Interface edits in a nanobody designed against leucyl/phenylalanyl-tRNA--protein transferase

The site on bacterial leucyl/phenylalanyl-tRNA--protein transferase posed a mixed chemical problem. Its helices presented greasy side chains among polar ones, and its loops exposed backbone groups, so a binder had to cover nonpolar surface without stranding hydrogen-bonding partners. All structures and binding effects described here were computed, and none was measured.

Target sequence: MARKRSETLDPLLVLNAYAQGIFPMADEDGQIRWYAPDPRAILEHANLRVSRSLRSTIRKRRYEIRMDTSFEQVMRACGARSETWINEEFIQTYTLLHQSGHAHSVEAWQGKHMVGGLYGVTIGGAFMGESMFSTASDASKVCLVALVEHLQARGYTLHDTQFTTPHLLTLGVSEIPRSLYEQRLRHAIMLPCQWSD

Starting nanobody: QVQLQESGGGLVQAGGSLRLSCAASGSISGLIIMTWYRQAPGKQREWVATMLFLDLTYYASSVEGRFTLSRDNAKNTVYLQMNSLKPEDTAVYYCNLRVYGKNYWGQGTQVTVSS

This is the structural model for those sequences.
């Protein structure tokens, strides 16, 4: 794993790091650590697995999907559940990235309640998925399907997930060598993709 | 609203040099992506060079070693220094700025390299 480079999360430093395949996480004592895994986890969109139950949930329109309406709340929800590396410093910095157009949220709502969501960082045609949460059945997965459809429609070419987990493997996430990830990242970040009109 | 103005194009002999400028209106944060593209008659627009976040630079293989990006933050301007120019570099050069989630394009500046 990459070594720590900064005690403070400067938005410009963070974006430069993502552009080079490096991302930050806070450890248990709040120290910022910088990572560049080998192998690197990605989601090839053609490999996204949508179970019958998930497809049914989507068809029934159990959740209303919104994008970018509650970015900070999504991060706080992710941090409150089990993402201890998401602290106040991360939330402040990534909110600035969001305001600059480099971070986005996808949210699942039931009425006035946000019951799932995900967020990630964007540079050009690359989307770096950071974290997701769910308080209702399949809500984060519905967000992920909506995200994939959106990224495809907007011409994004790289969907990074950093690390894999047994759960992410069931969704179609796979690993590639870091050198291949870096090559694809270089190509993706120069694309003039726009998240919205 | 951001507007971009390219300048510095012209006619030059092969082996010569030109410096293109892309000036942005208004105050621009460092959280930007500035890209030069070019388009020759009858061809698709091709990527030339990118400056990420006023720091990282990337170049197409056809221009690497000959073209250099630089910036002047006081003037909100990015420069493309083009050395050892070849007739194949003849094209209209466009700058693109990505900021606040949107793309802004200049109108282009013509570069013509004679043999």
């Amino acid at each position: 794993m990459a070594r720590k480079r900064s005690e403070t999360l400067d938005p410009l430093l963070v974006l430069n790091a993502y552009a080079q395949g490096i991302f930050p996480m806070a450890d248990e004592d709040g120290q910022i650590r910088w990572y560049a895994p080998d192998p690197r986890a990605i989601l090839e969109h053609a490999n996204l697995r949508v179970s019958r139950s998930l497809r049914s949930t989507i068809r029934k329109r159990r959740y209303e999907i919104r994008m970018d309406t509650s970015f900070e709340q999504v991060m706080r929800a992710c941090g409150a559940r089990s993402e201890t590396w998401i602290n106040e410093e991360f939330i402040q910095t990534y909110t600035l990235l969001h305001q600059s157009g480099h971070a986005h949220s996808v949210e699942a709502w039931q009425g006035k309640h946000m019951v799932g969501g995900l967020y990630g960082v964007t540079i050009g045609g690359a989307f770096m998925g950071e974290s997701m949460f769910s308080t209702a059945s399949d809500a984060s997965k519905v967000c992920l399907v909506a995200l994939v459809e959106h990224l495809q429609a907007r011409g994004y070419t790289l969907h990074d997930t950093q690390f894999t987990t047994p759960h992410l493997l069931t969704l179609g996430v796979s690993e590639i060598p870091r050198s291949l990830y870096e090559q694809r990242l270089r190509h993706a970040i120069m694309l003039p993709c726009q998240w919205s009109d | 609203q951001v507007q971009l103005q390219e300048s510095g194009g012209g006619l030059v002999q092969a082996g010569g040099s030109l410096r293109l400028s892309c000036a942005a209106s208004g105050s621009i944060s460092g959280l930007i992506i500035m890209t030069w593209y070019r388009q020759a008659p009858g061809k698709q627009r091709e990527w030339v060079a990118t400056m990420l976040f006023l720091d990282l630079t990337y170049y197409a293989s056809s221009v690497e070693g000959r073209f250099t990006l630089s910036r002047d933050n006081a003037k909100n301007t990015v420069y493309l220094q083009m050395n050892s120019l070849k007739p194949e570099d003849t094209a209209v050069y466009y700058c693109n700025l990505r900021v606040y989630g949107k793309n802004y394009w200049g109108q282009g500046t013509q570069v013509t390299v004679s043999s």

Residues were numbered sequentially along each chain, without an antibody numbering scheme. Each round edited the template, meaning the best binder so far.

Round 1. Tyr100Thr altered a CDR3 residue whose backbone hydrogen-bonded to that of target Ser100. Binding was predicted to weaken sharply, and the template was kept. The variant could not be placed reliably on the target. Threonine offers the same backbone groups, so the original contact did not explain the loss, though the tyrosine ring may have supported the loop's shape.

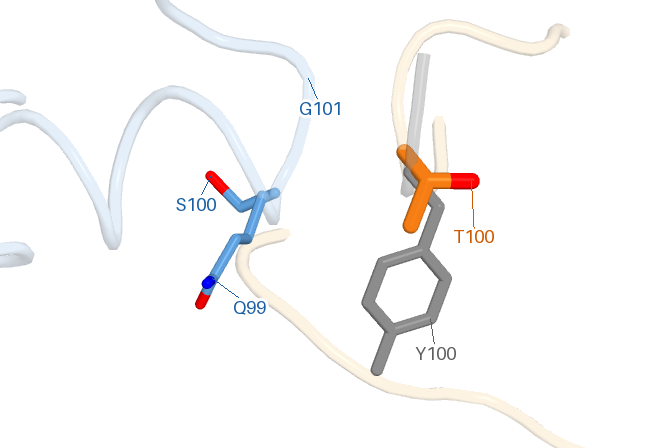
Tyr100Thr is shown near target Gln99, Ser100 and Gly101, with the old side chain gray, the new one orange and target residues blue. Dashes in these pictures mark polar contacts in a single prediction; the description keeps to bonds found in a majority of the models.

Round 2. Phe53Ile replaced a CDR2 ring that lay against target Leu12, Leu15, Asn16, His102 and Ile123. The modelled complex was likely much looser than the template's, and the edit was dropped. No dependable binding geometry emerged, suggesting that hydrophobicity alone was insufficient here.

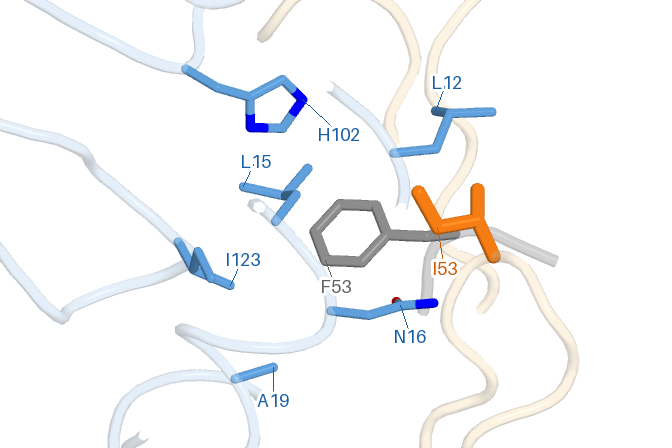
Phe53Ile is shown with target Leu12, Leu15, Asn16, Ala19, His102 and Ile123.

Round 3. Phe53Tyr+Tyr100Arg changed both that ring and the residue paired with target Ser100. The combination was computed to be unfavorable for binding and was set aside. Tyr53 hydrogen-bonded to target His102 but no longer packed against Asn16 or Ile123, while Arg100 bonded to the backbone of target Gln99. Binder Leu31 and Asp55 also lost hydrogen bonds. The new polar contacts apparently did not repay the losses, but neither edit could be blamed alone.

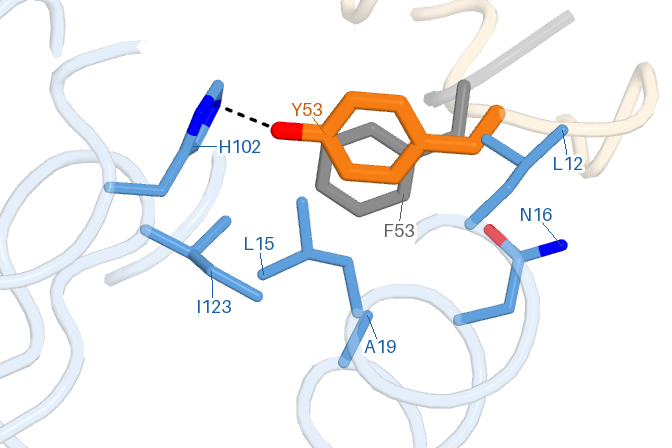
Phe53Tyr is shown with target Leu12, Leu15, Asn16, Ala19, His102 and Ile123.

Round 4. Asp55Asn removed the charge from a CDR2 residue that hydrogen-bonded to target Asn16. Predicted binding worsened, so the aspartate stayed. Asn55 only grazed Asn16, probably because an amide accepts hydrogen bonds less strongly than a carboxylate.

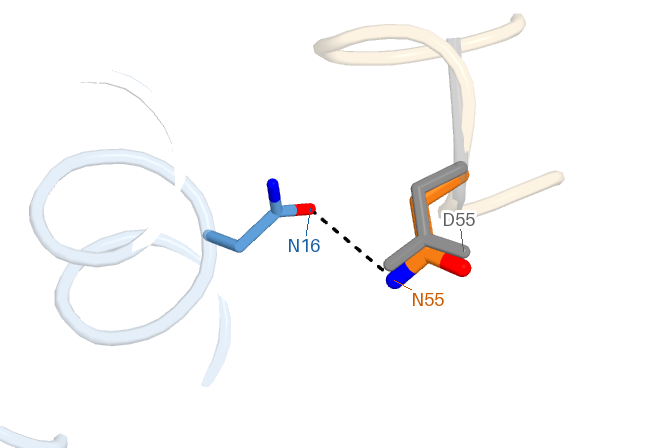
Asp55Asn is shown beside target Asn16.

Round 5. Gly30Ser+Leu31Ile fell in CDR1. Gly30 had brushed target Leu12, while Leu31 packed against target Pro11, Leu12, Leu15 and Ser100 and made a backbone hydrogen bond to His102. The variant's modelled grip tightened, and it became the template. Ser30 remained peripheral, and Ile31 lost the Pro11 and His102 contacts, but binder Thr50 and Tyr58 now met target Met190. A small shift in seating may have helped, although the contacts gave no clear explanation and neither edit was tested alone.

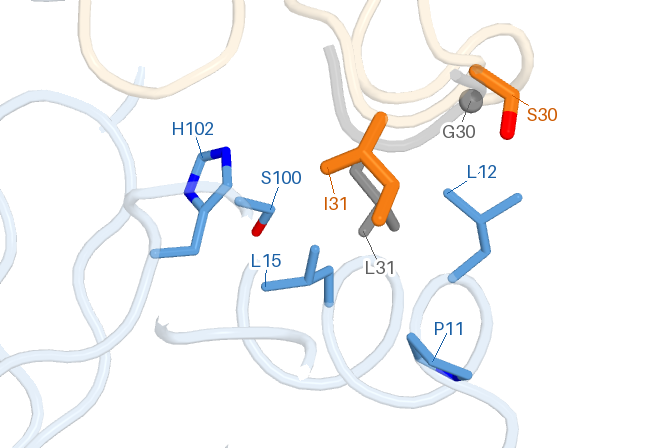
Gly30Ser+Leu31Ile is shown with target Pro11, Leu12, Leu15, Ser100 and His102.

Round 6. Tyr100His+Gly101Met changed two CDR3 residues in light contact with the target, the first at Gln99 and Ser100 and the second at Ser100, Gly101 and Gln194. The interface was expected to become much weaker, and the pair was rejected. The model found no convincing placement. Losing either the tyrosine or the glycine's backbone freedom could have distorted the loop.

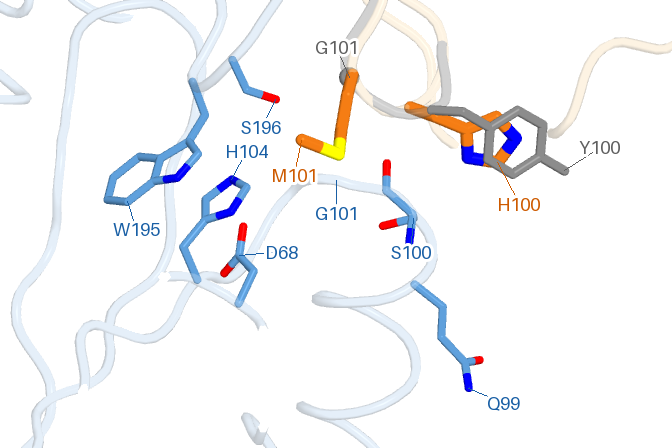
Tyr100His+Gly101Met is shown with target Asp68, Gln99, Ser100, Gly101, His104, Trp195 and Ser196.

Round 7. Asn103Leu replaced a CDR3 amide that rested on target Pro192 and Gln194 and hydrogen-bonded to both, reaching Pro192 through its backbone. Binding was predicted to fall steeply, and the template stood. Leu103 preserved the packing and its own backbone bond to Gln194, but both side-chain hydrogen bonds vanished. Since the two residues are similar in size, polarity was the likely requirement.

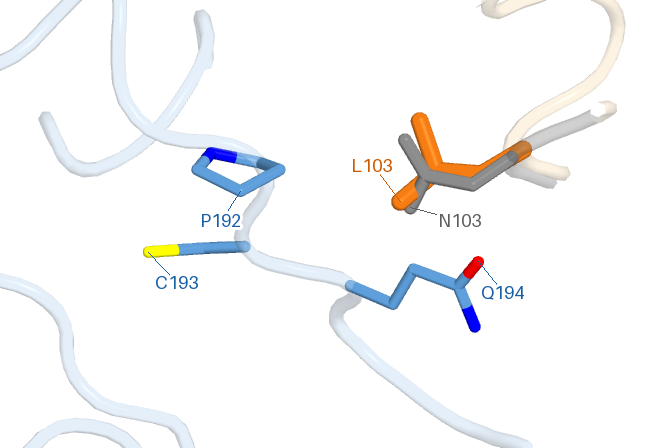
Asn103Leu is shown with target Pro192, Cys193 and Gln194.

Round 8. Phe53Pro removed the ring that, in this template, contacted target Leu15, Asn16, His102 and Ile123. The computed complex was likely about as tight as before, and the edit was not adopted. Pro53 lay against target Leu12 and Leu15 and made a backbone hydrogen bond to Asn16, while binder Ile31 and Ile33 picked up contacts with His102. Proline may have offset its smaller surface by stiffening the loop, which isoleucine could not do.

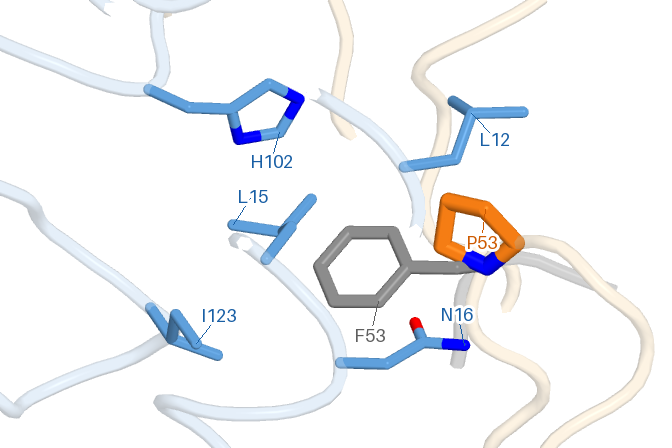
Phe53Pro is shown with target Leu12, Leu15, Asn16, His102 and Ile123.

Round 9. Phe53Asn+Asn103Tyr replaced the same ring and the amide bonded to target Pro192 and Gln194. The pair was predicted to be highly unfavorable and was discarded. Its position on the target was uncertain. A polar group on a largely greasy patch and a bulky ring against the target's loop were both plausible causes.

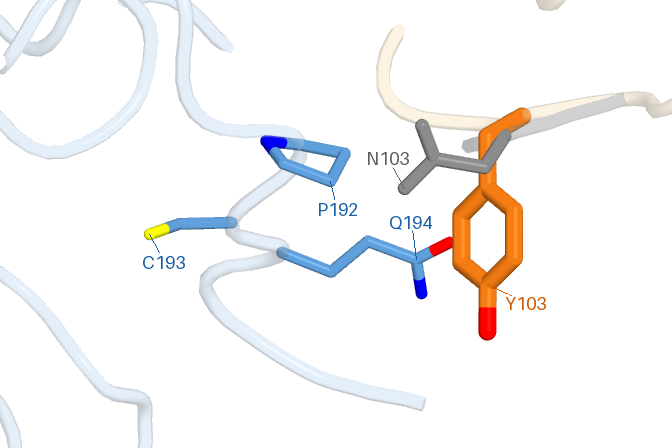
Asn103Tyr is shown near target Pro192, Cys193 and Gln194, with the variant laid onto the earlier design's pose.

Round 10. Ile31Phe enlarged the CDR1 side chain resting on target Leu12, Leu15 and Ser100. Modelled binding improved greatly, and this variant became the template. Phe31 kept those partners and recovered target Pro11 and the backbone hydrogen bond to His102. Binder Ser30 and Leu54 settled against target Leu12, and the Phe53 backbone bonded to Asn16. The original leucine had reached the same residues as Phe31, so the broad ring probably helped by covering them more fully.

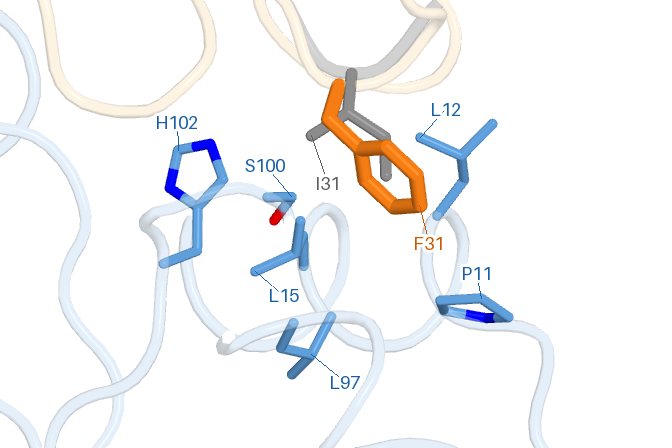
Ile31Phe is shown with target Pro11, Leu12, Leu15, Leu97, Ser100 and His102.

Round 11. Phe31Met+Tyr58Thr exchanged that ring and a CDR2 ring lying against target Arg186 and Ile189. The predicted grip loosened markedly, and both aromatics were retained. Met31 lost target Pro11, and Thr58 made no lasting contact. Reduced packing at two separate patches probably accounted for the decline, in unknown proportions.

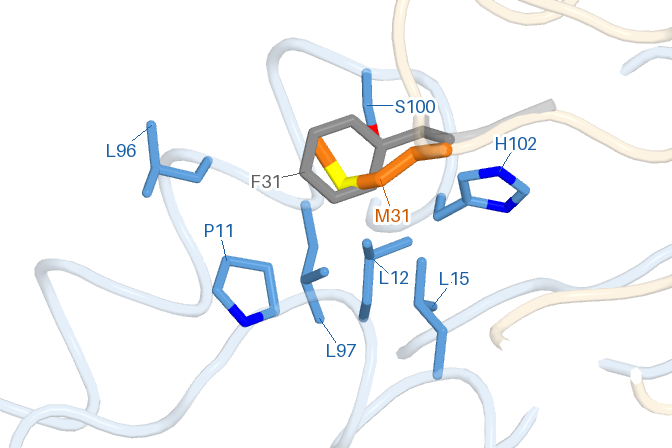
Phe31Met is shown with target Pro11, Leu12, Leu15, Leu96, Leu97, Ser100 and His102.

Round 12. Met34Thr changed a CDR1 residue with no persistent target contact. The computed interface became neither appreciably stronger nor weaker, and the template was unchanged. Thr34 also stayed clear of the target, consistent with a position outside the binding surface.

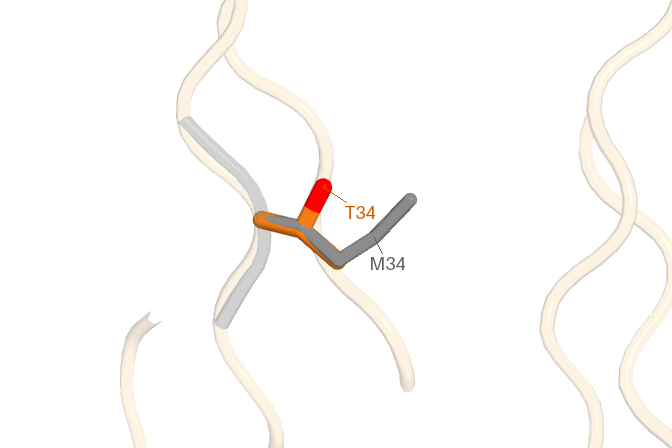
Met34Thr is shown with no target residue close enough to be drawn.

Round 13. Phe53Lys put a charge in place of the ring contacting target Leu12, Leu15, Asn16, His102 and Ile123. Binding was expected to weaken severely, and the edit was rejected. No trustworthy complex was obtained. A flexible, charged chain probably supplied neither the phenyl ring's coverage nor proline's rigidity.

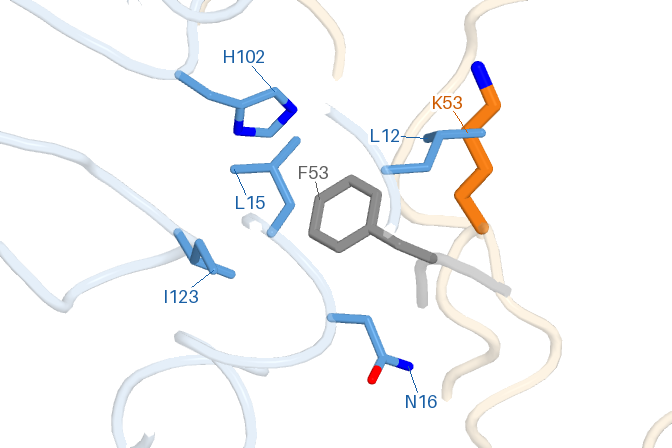
Phe53Lys is shown near target Leu12, Leu15, Asn16, His102 and Ile123, with the variant laid onto the earlier design's pose.

Round 14. Arg98Phe replaced a CDR3 residue that lay against target Pro192 and hydrogen-bonded to the Cys193 backbone. The modelled complex was likely tighter, and the variant became the template. Phe98 packed against target His102. Binder Asn103 took over the Cys193 bond while giving up its side-chain bond to Gln194, binder Lys102 met Gln194, and binder Tyr100 regained its backbone pairing with target Ser100. The ring may have added packing while sparing the cost of burying a charge.

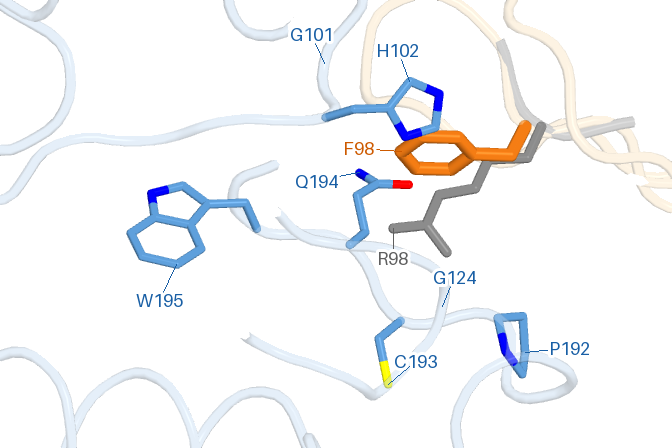
Arg98Phe is shown with target Gly101, His102, Gly124, Pro192, Cys193, Gln194 and Trp195.

Round 15. Thr50Ile+Phe53Leu altered a CDR2 residue that skimmed target Met190, along with the ring spanning target Leu12, Leu15, Asn16, His102 and Ile123. The pair was computed to be strongly unfavorable and was not kept. The docking arrangement was unresolved. Leucine may have shared isoleucine's shortcomings at position 53, but an effect of Ile50 could not be excluded.

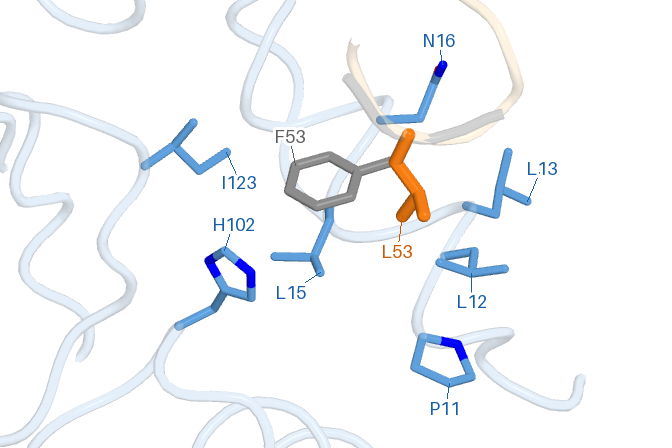
Phe53Leu is shown near target Pro11, Leu12, Leu13, Leu15, Asn16, His102 and Ile123, with the variant laid onto the earlier design's pose.

The best design was the template from round 14, carrying Gly30Ser+Leu31Phe+Arg98Phe relative to the start. Its interface was modelled with confidence, and its predicted binding was far better than the starting nanobody's.

Final nanobody: QVQLQESGGGLVQAGGSLRLSCAASGSISSFIIMTWYRQAPGKQREWVATMLFLDLTYYASSVEGRFTLSRDNAKNTVYLQMNSLKPEDTAVYYCNLFVYGKNYWGQGTQVTVSS

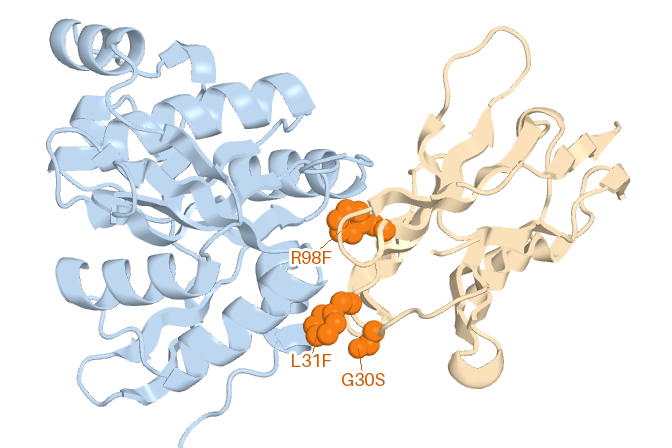
The final complex is shown with the target pale blue, the binder pale orange and the side chains that differ from the start as orange spheres.

Overall, the predictions favored phenylalanine at binder positions 31, 53 and 98, together covering target Pro11, Leu12, Leu15, His102 and Ile123. At position 53, only proline matched it. Polar side chains were favored where they had specific partners: Asn103 at the backbone of target Pro192 and Cys193, and aspartate over asparagine at position 55, although its bond to target Asn16 was not evident in the final model. The predictions also supported keeping Tyr100 beside target Ser100 and, less certainly, Tyr58 against target Arg186 and Ile189. Framework Tyr37 and Trp47 held target Met190 but were never varied. The changes to avoid were a branched aliphatic or charged residue at position 53, a nonpolar replacement for Asn103 and, on the evidence of a combined edit, stripping the rings from positions 31 and 58.